# Swaps in a minibinder for an Oceanospirillales zinc protease

The target is an ATP-dependent zinc protease from Oceanospirillales, possibly just one domain of it. The site is an arginine-rich surface of strands, flanked by loops and a short helical stretch.

Target sequence: MTKPVLGYIEHITLPDFGIDCYAKVDTGACTSSLHADHIEPFKRNGERWVRFHVQFDNDHHTLNQVCEAPVVARRIIASSNGQRSSRYIIRTTLNAAGDSWPIEVSLSNRGSMKYPMLIGRKAIAGRFLVDVSQPADSLSDDSNND

Starting minibinder, 80 residues: QNDEEENARIMRIHQEAAERVLRRHGRSSPADVELFREVVLELEGDGEMDVPDGLSDDQLMDFFLRIFQRYYDEFEAASQ

Co-folded model of the target and the binder:
């Protein structure tokens, strides 16, 4: 059978963190990302963990969570452009489009962006086709000016 | 800082993995090594490198060898 279809904006939850939000589906990004600040690494029993705050407040979202997770991968930063990218990647369950599966998520400060969560192509490869015409919503935040 | 040392370790092993795969195919030039690393970074992660945490040197070498072997044909096409 053909793969189910995602729109470029989807309602999702991250149940490990109690997060419920809209996410942008972005096939131009390899790894998914979640808005986070106060990103602090620490060690627990010799393993690397990260504590982070998901604080995101705009017309469509109010999130205020303090989270901890084991670090499963690190982004290796080339010299010039690493200042704004998180080095830490966690694994968590994504609920989206009636399905539930584990994904890897980088933590980054996305505070000025419309959506707190970006779903990258690793999360959806082999699972979904993306219809970039869905959803078309010219009456919501798209009417907010740049 | 320890993160700088870890990044340097990872990049050294990344280069060594590329060199090993190239040698398996009879190549050893520094230009080939640099092109191979560039091609693989672009194809595997869009120029970003996400490395599993906590790997030993041997595990990290195996991780990179698998990736470089996977993309060798694309490198060879790009080098022509």

The binder's short strand initially pairs with the target's strand at R74 and I76, with its first helix alongside. All structures here, and all verdicts on whether binding rises, falls or holds, come from computation, not experiment. Each trial makes swaps in the binder and is compared with the reference, the best design so far.

## D53E/A77R

What does D53E/A77R do to the starting design?

Predicted affinity is lower. Binder D53 forms a salt bridge with target R48 and lies against V71 and R74, while binder A77 has no steady contact. The variant cannot be placed confidently, so its contacts are unknown. Glutamate keeps the charge but may reach too far.

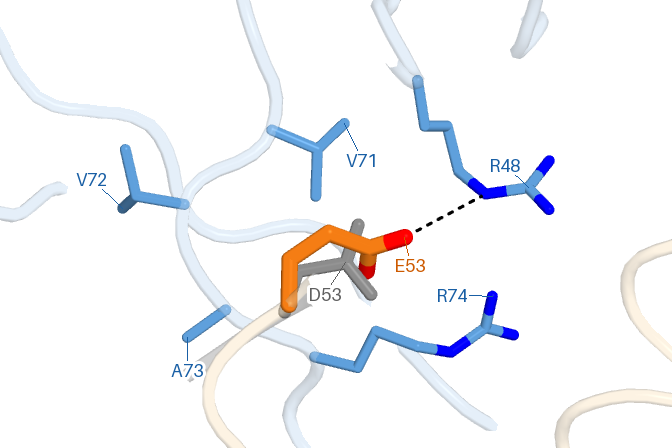
D53E near target R48, V71 and R74, with the old side chain gray, the new one orange and target residues blue. Only one of the repeated predictions is pictured each time, with dashes for its possible hydrogen bonds; the description keeps to bonds found in a majority of the models.

## D46G/M49L

How does D46G/M49L fare?

It is expected to reduce affinity. Glycine removes the loop carboxylate that pairs with target R121, and leucine replaces a strand methionine resting on target I76. No reliable pose emerges to separate their effects.

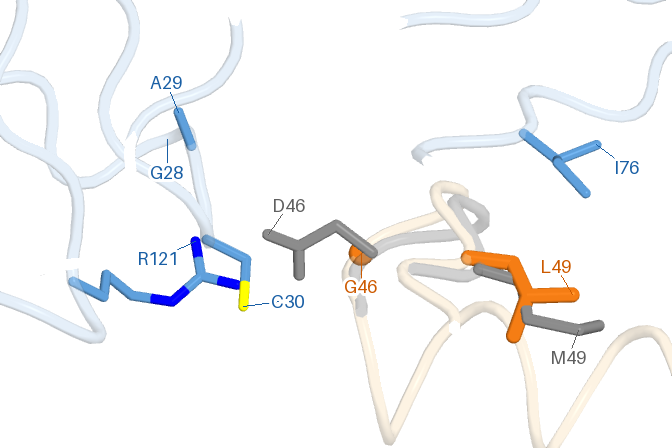
D46G and M49L with target C30, I76 and R121.

## E6H/E44L

What about E6H/E44L, in the binder's first two helices?

This is a much poorer predicted binder, with an uncertain pose. Binder E6 and E44 only graze target R74 and C30, respectively, so contacts do not explain the drop. Losing two negative charges near a basic surface might contribute.

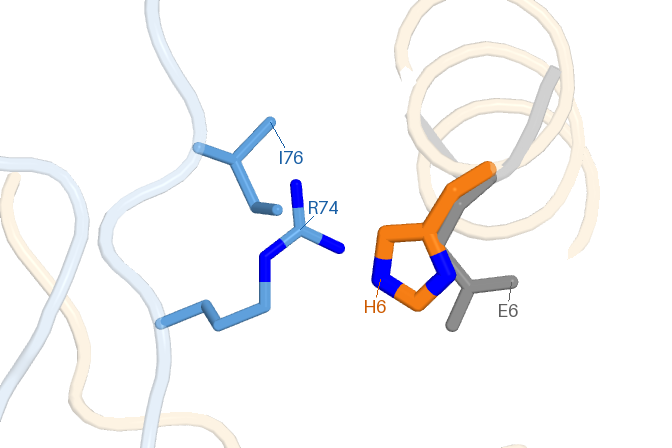
E6H, overlaid on the earlier pose, with target R74 and I76.

## E48Q/P52L

Where does E48Q/P52L land?

It scores far below the reference and finds no dependable pose. Glutamine cannot reproduce binder E48's salt bridge with target R75. Binder P52 only brushes target V72 and A73, though its ring may stiffen the loop.

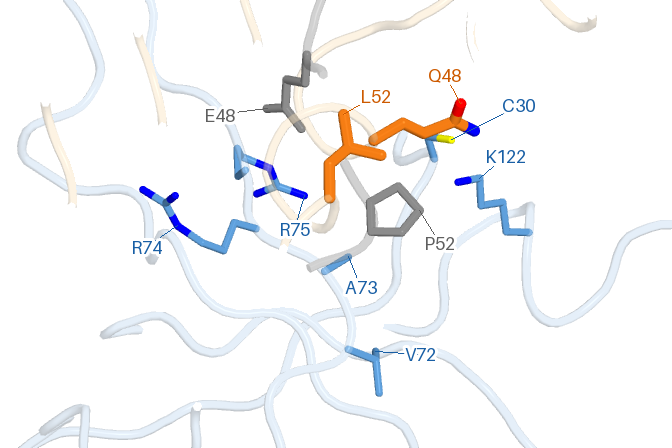
E48Q and P52L, overlaid on the earlier pose, near target V72, A73 and R75.

## E6P/E48P

What happens with two prolines, E6P/E48P?

The pair is predicted to be neutral, and the reference stays. The binder sits differently, with neither proline steadily touching the target. Binder E48's bridge to target R75 is gone, so this tie says little about what the original arrangement tolerates.

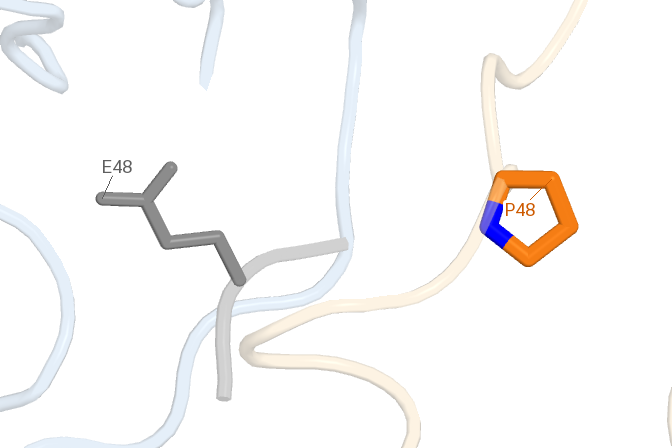
E48P, with the old binder overlaid on the new pose and no target residue close enough to draw.

## D3E/V51K

How does D3E/V51K compare?

It is predicted to be deleterious, and its placement is unresolved. Binder D3 pairs with target R87. Binder V51 rests on target I76 and shares a backbone hydrogen bond with R74, so lysine may be unwelcome between a nonpolar side chain and a positive one.

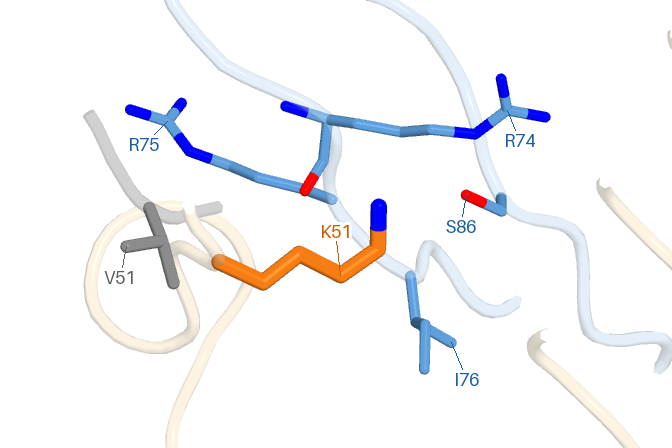
V51K beside target R74, R75 and I76.

## D46N/V51A

What follows from D46N/V51A?

Predicted affinity is much lower, with no trustworthy pose. Asparagine lacks the charge that binder D46 offers target R121, and alanine offers less surface to target I76 than valine does. Either loss could matter.

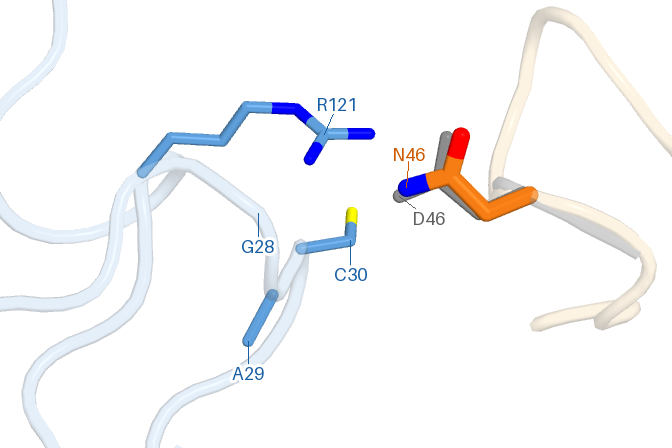
D46N, overlaid on the earlier pose, near target C30 and R121.

## E44A/D53E

What is the effect of E44A/D53E?

The variant scores below the reference and does not settle into a clear pose. Alanine removes a binder acid that hardly meets target C30, while glutamate again lengthens the partner of target R48.

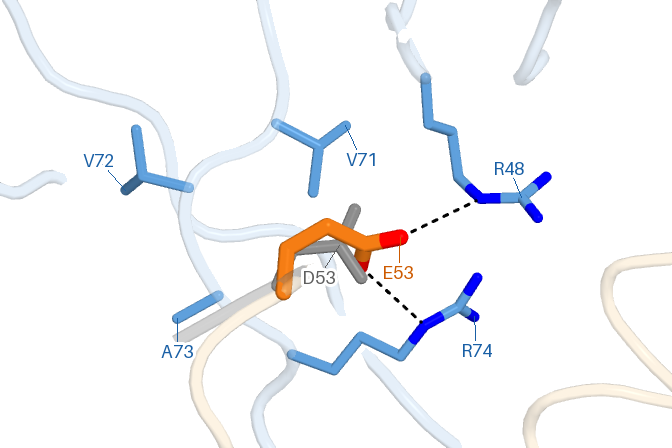
D53E with target R48, V71 and R74.

## N7Q/D46E

How do the longer side chains of N7Q/D46E perform?

They make a poorer predicted binder. Binder N7 hydrogen-bonds to target R74 and touches I76, and binder D46 pairs with target R121. Both swaps keep the functional group, which suggests that reach matters, though the new geometry is uncertain.

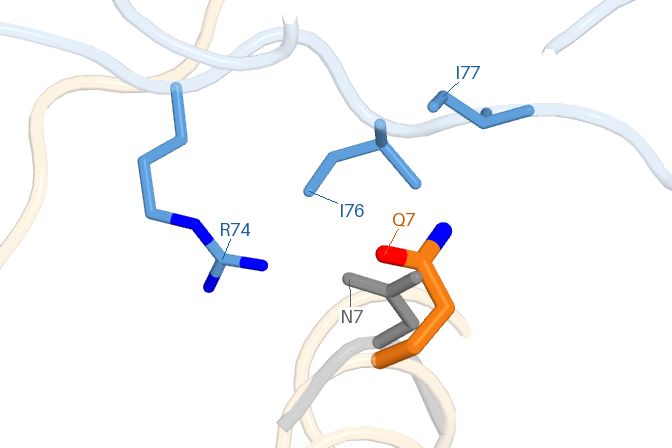
N7Q, overlaid on the earlier pose, with target R74, I76 and I77.

## D46E/V51A

And D46E/V51A?

This pair is expected to reduce affinity sharply, and it lacks a credible pose. Both designs carrying V51A fall far, whether binder position 46 is charged or not. That hints at valine's packing on target I76, without isolating it.

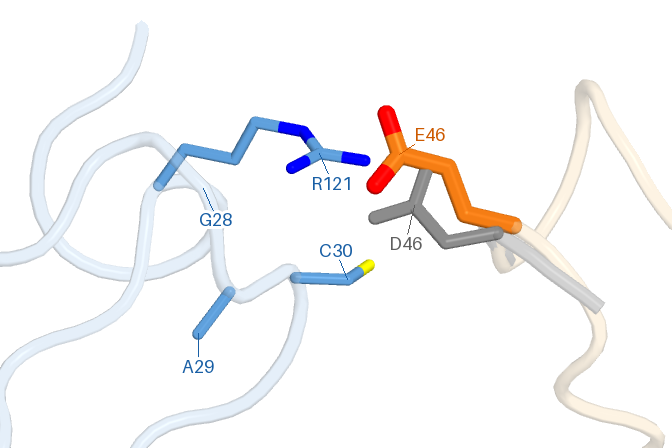
D46E, overlaid on the earlier pose, near target C30 and R121.

## E6M/D53E

What comes of E6M/D53E?

Predicted affinity is lower, and the pose is doubtful. Methionine replaces an acid at the fringe of target R74. D53E has now lost with three different partners, suggesting that the shorter aspartate better suits the spot beside target R48.

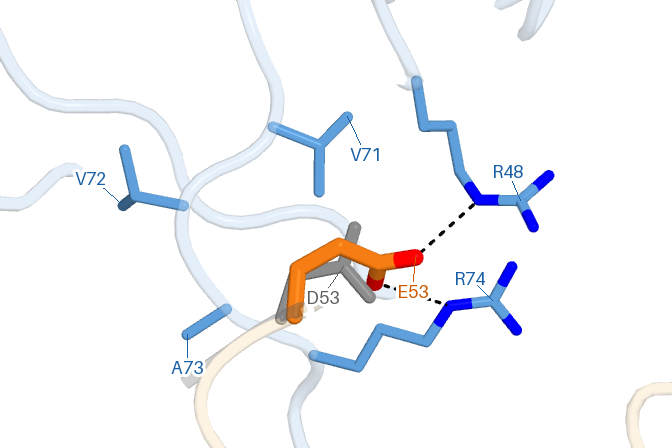
D53E next to target R48, V72 and R74.

## E6K/E48K

What do the charge reversals E6K/E48K bring?

They are predicted to be strongly deleterious. Binder E6 lies near target R74, and binder E48 pairs with target R75. Repulsion between lysines and arginines is a plausible cause, though there is no firm pose to show it.

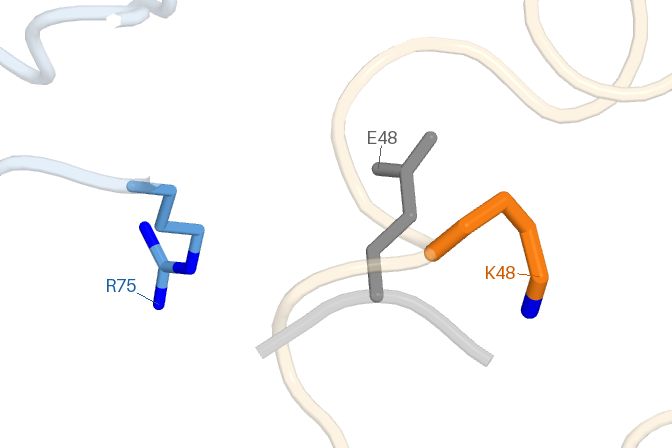
E48K with target R75.

## E48Y/V51M

How does E48Y/V51M turn out?

It scores far below the reference, with no convincing placement. Tyrosine gives up the salt bridge to target R75, and methionine puts a long, flexible chain where compact valine meets target I76. Being nonpolar may not be enough at binder position 51.

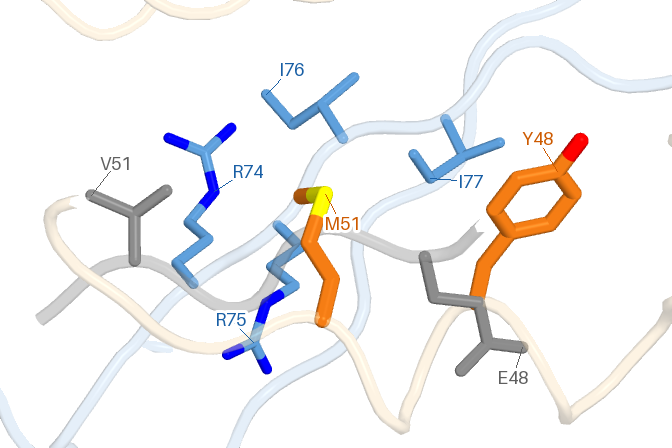
E48Y and V51M along target R74 to I77.

## E6R/D50E

What about E6R/D50E?

Predicted affinity is far lower, and the pose is unclear. Binder D50 hydrogen-bonds to target T31, pairs with R75 and touches I89, a fit that extra length could upset. The new arginine also puts positive charge near target R74.

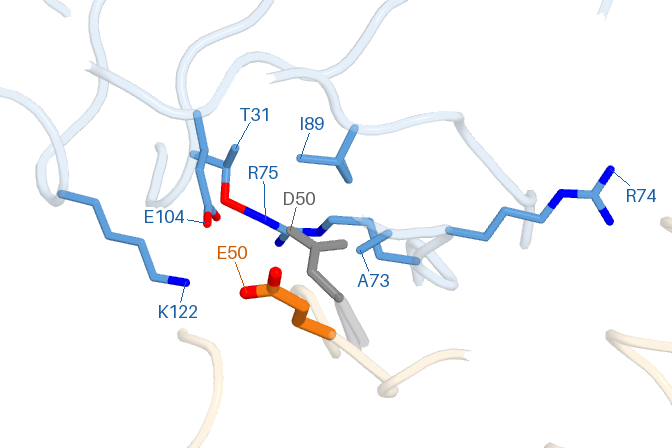
D50E among target T31, R75, I89 and K122.

## E6Y/M49L

What does E6Y/M49L change?

It is expected to enhance affinity greatly and becomes the reference. Binder Y6 lies against target R74, which glutamate only grazed. Binder L49 keeps methionine's backbone hydrogen bond and packing with target I76, perhaps with a snugger, less flexible fit.

The pose shifts. Binder D3 gains contact with target I39 and Y88 and a backbone hydrogen bond to R74. Binder D50 leaves target I89, and binder D53 loses target V71 and V72. M49L also appeared in a losing pair with D46G, so its effect may depend on its partner.

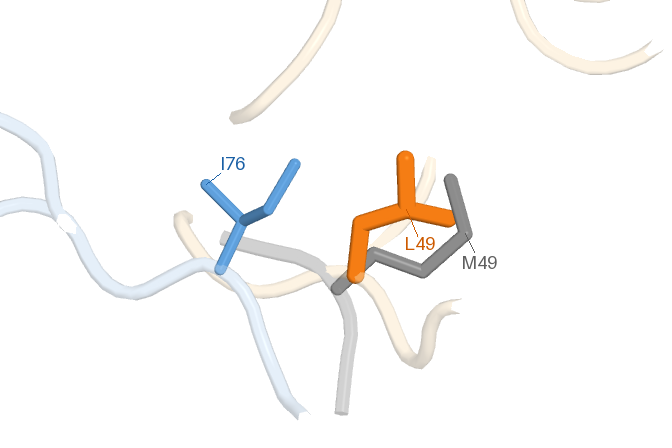
M49L beside target I76.

## Q1F/Y6E

How does Q1F/Y6E fare on top of E6Y/M49L?

It is a better predicted binder and takes over as the reference, carrying L49 forward. The restored binder E6 still rests on target R74, which binder I10 now contacts too, so the tyrosine appears dispensable. Binder F1 only skims target P41, as glutamine skimmed I39, and these contacts do not clearly explain the gain.

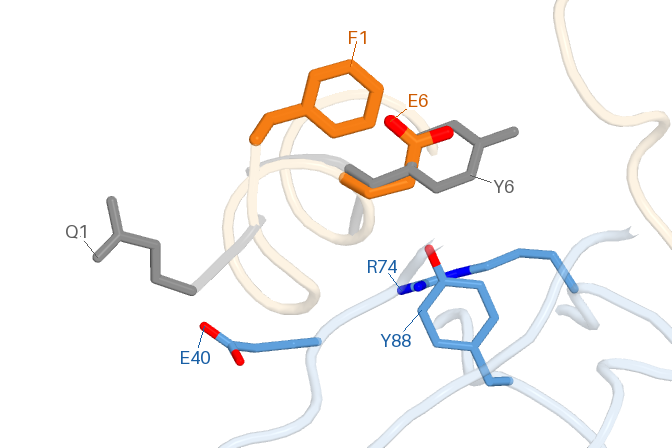
Q1F and Y6E with target E40, R74 and Y88.

## The final design

The best design overall is Q1F/M49L relative to the start, with far higher predicted affinity and a confidently modelled interface. Neither swap is tested alone.

Final sequence: FNDEEENARIMRIHQEAAERVLRRHGRSSPADVELFREVVLELEGDGELDVPDGLSDDQLMDFFLRIFQRYYDEFEAASQ

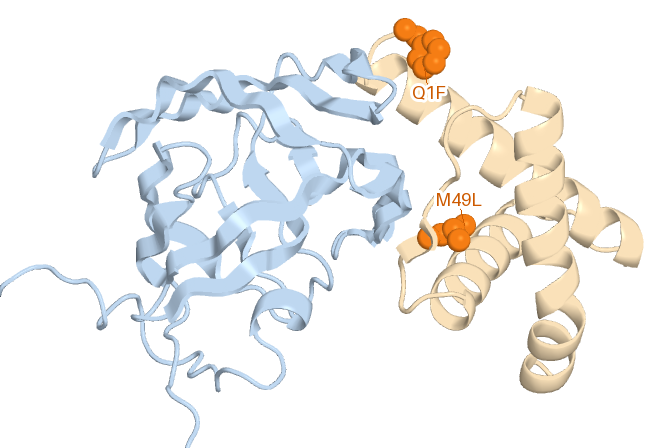
The final complex, with the target pale blue, the binder pale orange and side chains that differ from the start as orange spheres.

## What this target wants

The predictions favor a binder that pairs with the target's strand and covers I76. Binder G47, L49 and V51 make backbone hydrogen bonds to target A78, I76 and R74, respectively. Binder I10, M11, H14, L41, L49, V51 and F64 surround target I76 with mostly nonpolar side chains, and the best design has branched residues at 49 and 51. Nearby, binder N7 hydrogen-bonds to target S86.

Around that core, the predictions favor acids facing the target's arginines: binder D3 with R74, E34 with R84, D46 with R121, E48 and D50 with R75, and D53 with R48.

Because swaps come in pairs, the cautions are inferences. The predictions argue against lengthening the binder's aspartates at 46, 50 and 53, removing the charge at 46 or 48 while relying on this pose, replacing V51 with alanine, methionine or lysine, and adding positive charge near target R74 and R75.